# Side-chain requirements for a nanobody against a Solibacillus SLAP domain protein

The site on this SLAP domain-containing protein, from an unclassified Solibacillus, posed a problem of mixed chemistry. Aromatic and aliphatic groups lay among charged and amide side chains, spread over helices, strands and loops. A binder had to cover the nonpolar surface without stranding the polar groups beside it. All structures and binding effects described here were computed, and would need confirming by experiment.

Target sequence, possibly a single domain of the protein: MQQLQFEAAWDKTIAVKDRVFIEQLFEQTKDNSQNLIQCVPVRVAVNHRNQLLVTVLIHNFQEDVLRFMKTKVGCHIQGHYFTQLFTIPALVIPPKASMPWTFIFEVEIIENDLNMTPPSVHIEEN

Starting nanobody, 121 residues: QVQLVETGGGLVQPGGSLRLSCAASGFIFSWYVMGWARQVPGKGLEWVSYIYPAGVTTYQDSVKGRFTISRDNAKSTVYLQMNSLKPEDTAVYYCATVGLGLGDGEEKDSWGQGTQVTVSS

Predicted starting complex, target first:
């Protein structure tokens, strides 16, 4: 049975409201195992350093642990596609577990309002 | 400057339907969780429904099966179709962007002015 978990620092600091939103998204998406590793977008933002903050709920539907060691993560936003390698020792997603995470992409968004498609994120296994 | 403008409220009989619309501007609509909340007389503000960027929806138990939230990213508009309305659905309904701090401080919700829905025989 898929279980929602939080990385230790997230678990300590997440506001009650935000936790509820993540829990509800988990309940609505925990059975949608179209892919063995699936990211459900929660929110996109740009910080004052022009870094793209992409928050997702990561479903690990696999029988194996998911770790991030030079792991390629791709993101489609506003008709653009970006990839970046991530090494995140603190993010260890057990088999059949889901965890939220914010990926910070070092990209500049070129203004483009032609395509209002929703954001999407995918994790490539290495 | 975020702007959210609700339309579609009104007076309706029990069992009736209304469709609320919310036109949004001043931000990148497709990036945000959008939602509807309501202020029931004599009670606090409560979330009714929200819709995530990729179209996942959630509903308060009391409205499941009766209300449907949707979004049109091309028009920067979120909708709430309300069917089988009951007197207890009487409230001011607000469109909102959902502010999620997500461990790095508090991001504030942005709200419309609200639209009155009155369900009465």
């Amino acid at each position: 049975m898929q279980q929602l978990q939080f990385e230790a620092a997230w678990d300590k600091t997440i506001a009650v409201k935000d936790r509820v939103f993540i829990e509800q998204l988990f309940e609505q998406t925990k059975d949608n195992s179209q892919n063995l590793i699936q990211c459900v977008p929660v929110r996109v933002a740009v910080n004052h350093r022009n870094q793209l903050l992409v928050t997702v709920l990561i479903h690990n539907f696999q029988e194996d642990v998911l770790r991030f060691m030079k792991t390629k993560v791709g993101c489609h936003i506003q008709g653009h596609y970006f990839t970046q390698l991530f090494t995140i020792p603190a993010l260890v997603i057990p088999p059949k577990a889901s965890m939220p995470w914010t990926f910070i992409f070092e990209v500049e968004i070129i203004e483009n309002d032609l395509n209002m498609t929703p954001p999407s994120v995918h994790i490539e296994e290495n | 400057q975020v702007q959210l403008v609700e339309t579609g409220g009104g007076l309706v009989q029990p069992g009736g339907s209304l469709r609320l619309s919310c036109a949004a501007s001043g931000f990148i609509f497709s990036w945000y969780v959008m939602g509807w909340a309501r202020q029931v007389p004599g009670k606090g503000l409560e979330w009714v429904s929200y819709i995530y960027p990729a179209g996942v929806t959630t509903y308060q138990d009391s409205v499941k099966g009766r209300f449907t939230i949707s979004r049109d990213n091309a028009k920067s508009t979120v909708y709430l179709q309300m069917n089988s309305l009951k007197p207890e659905d009487t409230a001011v309904y607000y469109c909102a962007t959902v502010g999620l701090g997500l461990g790095d401080g508090e991001e504030k919700d942005s709200w419309g002015q609200g639209t009155q829905v009155t369900v009465s025989s």

Both chains were numbered sequentially, without an antibody numbering scheme. Initially, the binder's W31 in CDR1 lay against a target strand at V44. CDR2 covered target F21, Q24, L25 and P41, while CDR3 reached target W10, K17, D18 and R43. Every edit was made in the binder, and each mutant was compared with its parent, the best design up to that point.

## 1. L102P and G103L

L102P with G103L made predicted binding far weaker. In CDR3, L102 had packed against target W10, D18, R43 and T55, with a backbone hydrogen bond to D18. Proline, which lacks an amide hydrogen, only grazed target T13. The new L103 reached target W10 and I14 and hydrogen-bonded to T102, apparently without compensating.

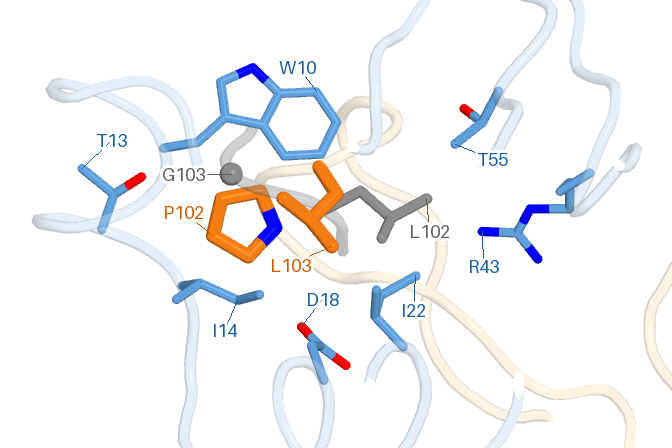
L102P and G103L near target W10, I14 and D18, with old side chains gray, new ones orange and target residues blue. Each close-up shows one of several predicted models, with close polar atoms joined by dashes; the discussion ignores those that don't recur across predictions.

## 2. V56L and G101R

Modelled with the target, the V56L/G101R mutant seemed a much weaker binder and had no reliable pose. V56 in CDR2 had rested on target L25, Q28 and T29, and the G101 backbone in CDR3 had bonded to target D18. Either larger side chain might have crowded the interface.

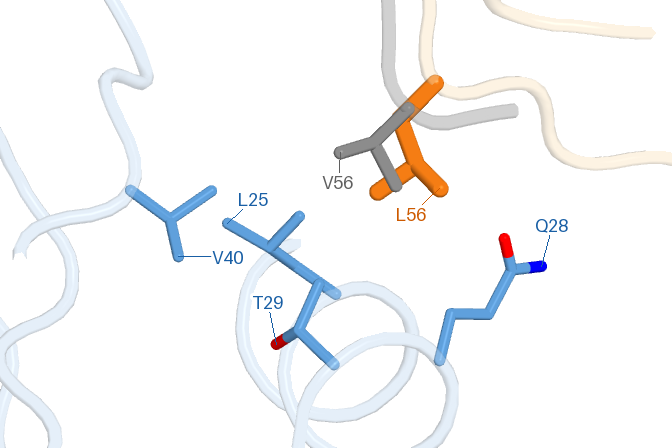
V56L beside target L25, Q28 and T29.

## 3. Y52P

Y52P was expected to weaken binding greatly, and the complex could not be modelled with confidence. This CDR2 tyrosine had hydrogen-bonded to the backbone of target F21 and packed against L25. Proline removed both the aromatic ring and the hydroxyl, and may also have distorted the loop.

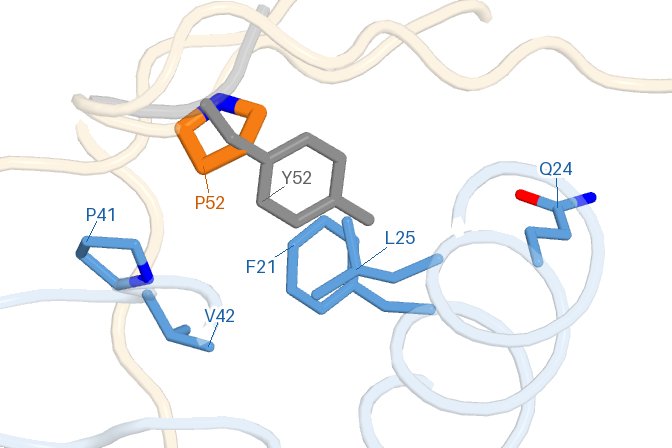
Y52P near target F21 and L25.

## 4. L100I

For L100I, computed affinity fell relative to the parent. Isoleucine kept this CDR3 position against target D18 and F21 and added V42, but the backbone hydrogen bond to target R43 disappeared. Branching closer to the main chain may have shifted the loop.

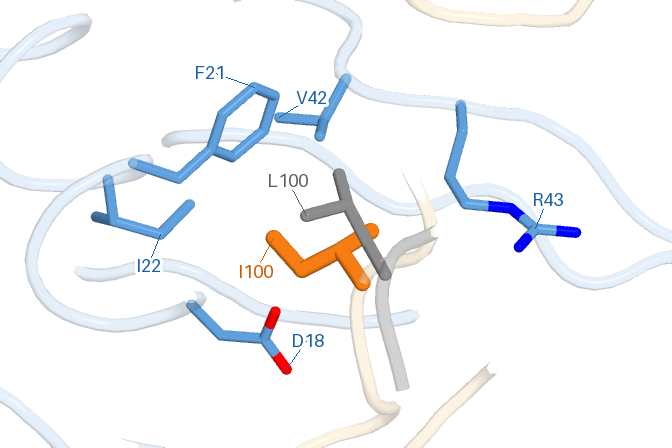
L100I among target D18, F21, V42 and R43.

## 5. T58V

Mutant T58V showed enhanced predicted binding and became the parent. Both residues packed against target Q24 from CDR2, while framework N73 lost its hydrogen bond to the backbone of target M116. The contacts did not explain the gain, although replacing a hydroxyl with a methyl could have made this position cheaper to bury.

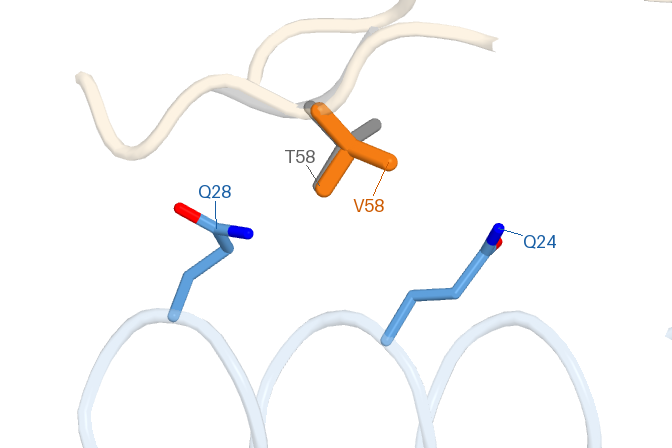
T58V beside target Q24 and Q28.

## 6. A54L and L100Y

A54L with L100Y made modelled binding much weaker, leaving the binder's placement uncertain. A54 in CDR2 had sat against target P41, and L100 against target D18 and F21. Both edits added bulk at existing contacts, so crowding was plausible at either.

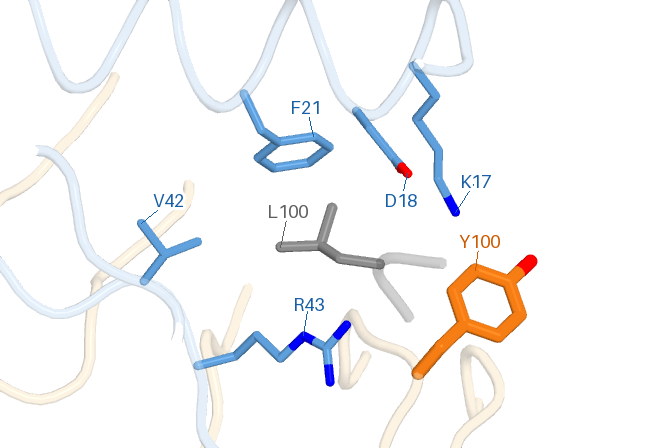
L100Y laid onto the parent's pose, near target D18, F21 and R43.

## 7. G101Y

In the modelled complex, G101Y appeared to be a weaker binder. Tyrosine kept the backbone hydrogen bond to target D18, and binder Y32 gained packing against target R43. However, L100 lost its hydrogen bond to target R43, and L102 lost its hold on target D18. The large ring seemed to be accommodated at its neighbours' expense.

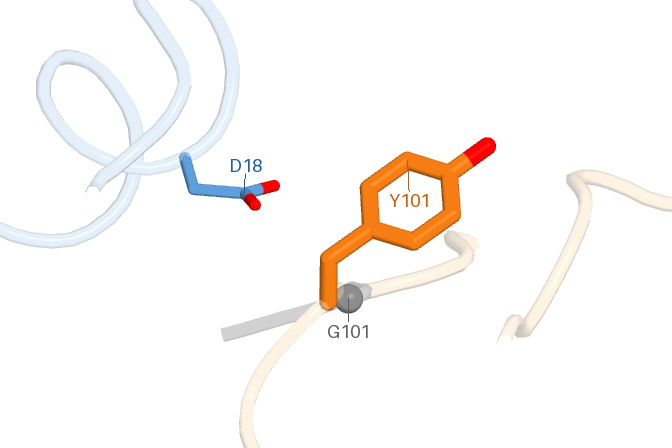
G101Y beside target D18.

## 8. F29P and A54N

F29P with A54N was expected to weaken binding severely, and no dependable pose emerged. F29 in CDR1 had only brushed target N115, so proline may have acted through loop shape. Asparagine placed a larger, polar group where alanine had met target P41. The two effects could not be separated.

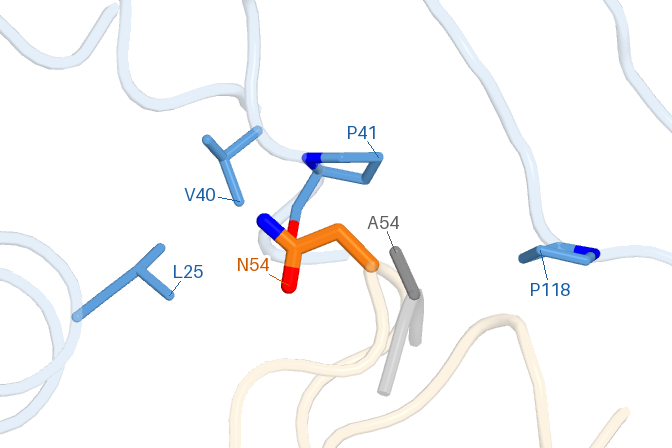
A54N laid onto the parent's pose, near target L25, V40 and P41.

## 9. G99F and D104N

For the G99F/D104N mutant, predicted affinity dropped steeply. G99 in CDR3 had hydrogen-bonded through its backbone to target K17, which phenylalanine scarcely reached. D104 had grazed target L53, whereas asparagine made no consistent contact. Loss of glycine's flexibility or of the negative charge could have contributed.

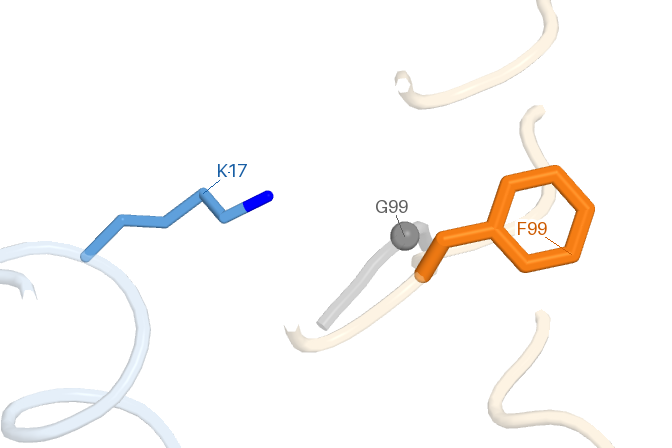
G99F beside target K17.

## 10. V33I and G101S

Mutant V33I/G101S showed enhanced computed binding, and both edits were carried forward. I33 in CDR1, like valine, only lightly touched target F21 and V42. S101 retained the backbone hydrogen bond to target D18, and binder D104 gained a salt bridge to target R43. Serine was evidently small enough to be tolerated, but neither edit could be credited alone.

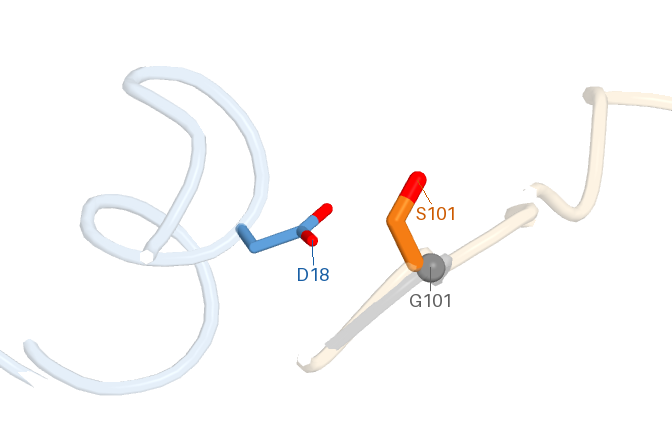
G101S beside target D18.

## 11. L102I

L102I made essentially no difference to predicted binding, and leucine was retained. Isoleucine still packed against target W10 and D18, lost T55, and switched its backbone hydrogen bond from D18 to R43. Binder D104 exchanged its salt bridge for a hydrogen bond to target N47. L100 gained packing on target R43 but lost its bond there and its contact with F21. These changes apparently balanced.

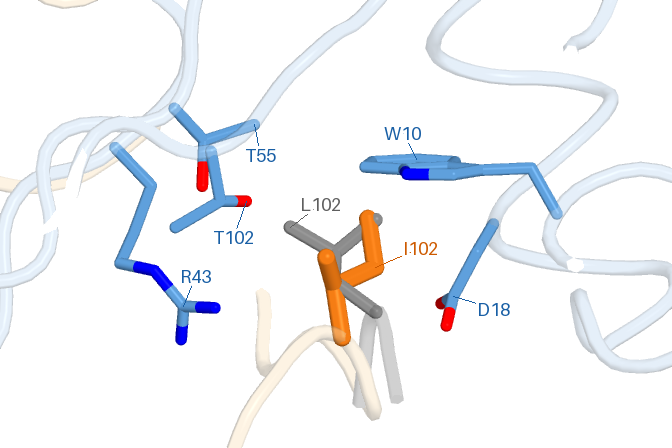
L102I among target W10, D18, R43 and T55.

## 12. Y32H and G105V

Modelled with the target, the Y32H/G105V mutant seemed a stronger binder, and it became the parent. In CDR1, H32 touched target R43 more lightly than tyrosine had. In CDR3, V105 packed against target A45 and N47, where glycine had made no lasting contact. Binder L102 moved from target D18 toward I14 and hydrogen-bonded to R43. Valine's added packing was an attractive explanation, though it was never tested alone.

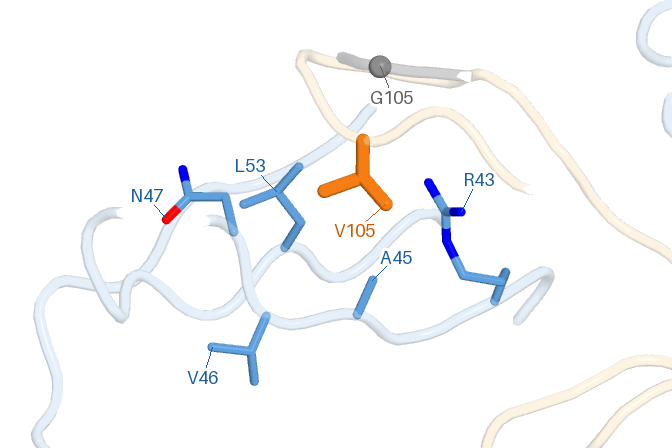
G105V near target A45, N47 and L53.

## 13. L102R

L102R was expected to weaken binding. Arginine kept the contact with target T55 but gave up W10, I14 and the backbone hydrogen bond to R43. It also brought a positive charge close to that target arginine. Repulsion and lost nonpolar packing probably outweighed a new hydrogen bond between binder H32 and target R43.

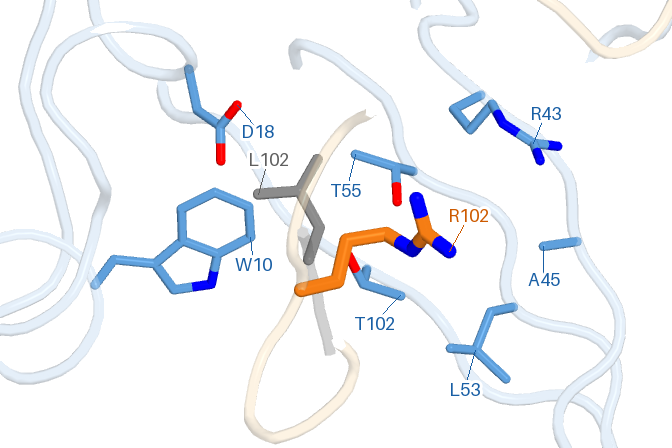
L102R near target W10, R43 and T55.

## 14. S30P and E107L

For the S30P/E107L mutant, modelled affinity fell. Proline in CDR1 packed against target M116, which serine had only skimmed. Leucine in CDR3 still lay against target R43 but could not reproduce E107's salt bridge. That loss was a plausible cause, although binder P53 also lost contact with target P41, and L100 its hydrogen bond to R43.

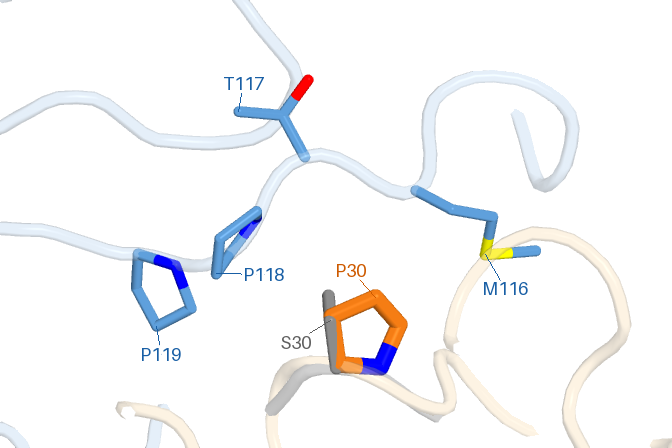
S30P beside target M116, T117 and P119.

## 15. P53F and L102I

Mutant P53F/L102I showed greatly diminished predicted binding. Phenylalanine in CDR2 kept proline's contacts with target P41, V42 and P119 and extended to R43 and V44, while binder W31 lost its backbone hydrogen bond to V44. I102 packed against target W10 and D18, relinquishing I14, T55 and the bond to R43. Because L102I had been neutral in an earlier parent, disturbance of W31 by the new ring was the likelier cause.

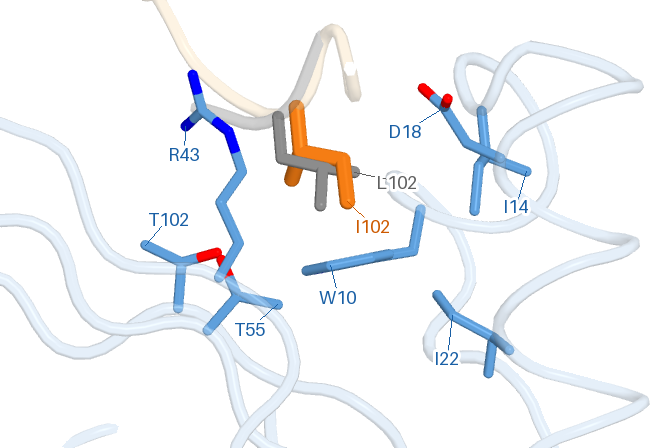
L102I near target W10, I14, D18 and T55.

## 16. V105R and E107K

V105R with E107K made computed binding far weaker, and the model found no convincing arrangement. V105 had packed against target A45 and N47, and E107 had paired with target R43. Both replacements were long and positively charged, suggesting repulsion from that arginine as well as loss of the salt bridge.

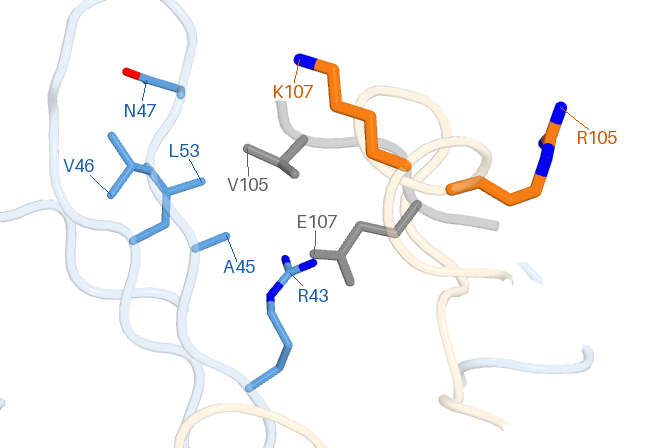
V105R and E107K laid onto the parent's pose, near target R43, A45 and N47.

## 17. W31I and V105E

The W31I/V105E mutant appeared in modelling to be a much weaker binder, with its position unresolved. W31 had bonded backbone to backbone with target V44 and packed across V44, A45, V46, L52, I77 and Q78. Isoleucine probably could not cover that surface, while glutamate placed a charge where valine had packed. Their separate costs remained unknown.

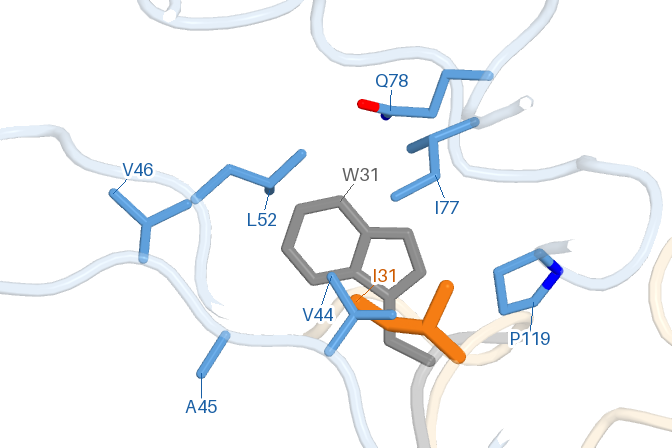
W31I laid onto the parent's pose, near target V44, V46, L52 and I77.

## What the target favored

The best design was the mutant from section 12, carrying Y32H, V33I, T58V, G101S and G105V. It had a confidently modelled interface and was predicted to bind far better than the starting nanobody.

Final sequence: QVQLVETGGGLVQPGGSLRLSCAASGFIFSWHIMGWARQVPGKGLEWVSYIYPAGVTVYQDSVKGRFTISRDNAKSTVYLQMNSLKPEDTAVYYCATVGLSLGDVEEKDSWGQGTQVTVSS

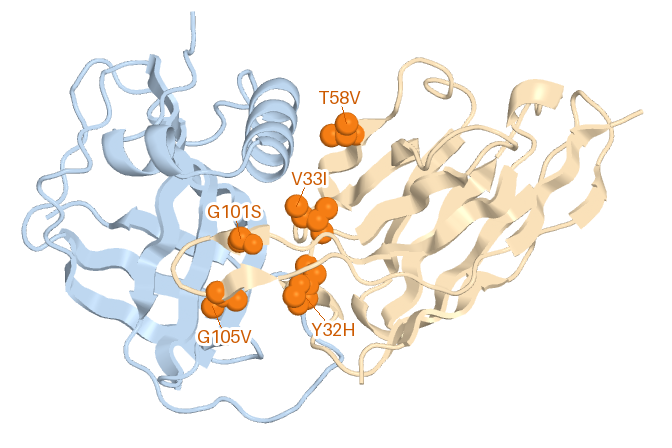
The final complex, with the target pale blue, the binder pale orange and side chains that differ from the start shown as orange spheres.

The predictions favored a broad aromatic residue at binder position 31, paired through its backbone with target V44, and tyrosine at 52 against target F21 and L25. Compact residues at binder positions 53, 54, 56 and 58 suited the surface around target P41 and the Q24 to T29 helix, with valine preferred to threonine at 58.

In CDR3, the models favored glycine at 99, leucine at 100 and a small residue at 101, preserving backbone hydrogen bonds to target K17, R43 and D18, respectively. Binder position 102 suited leucine or isoleucine against target W10, and 105 accommodated valine against target A45 and N47. Acidic residues at binder positions 107 and 109 complemented target R43 and K17. Several of these preferences rested on paired edits or on contacts alone.

The predictions disfavored positive charge near target R43, proline in place of Y52, and added bulk at positions already fitted closely to the target, especially where it disturbed a neighbour's backbone hydrogen bonds.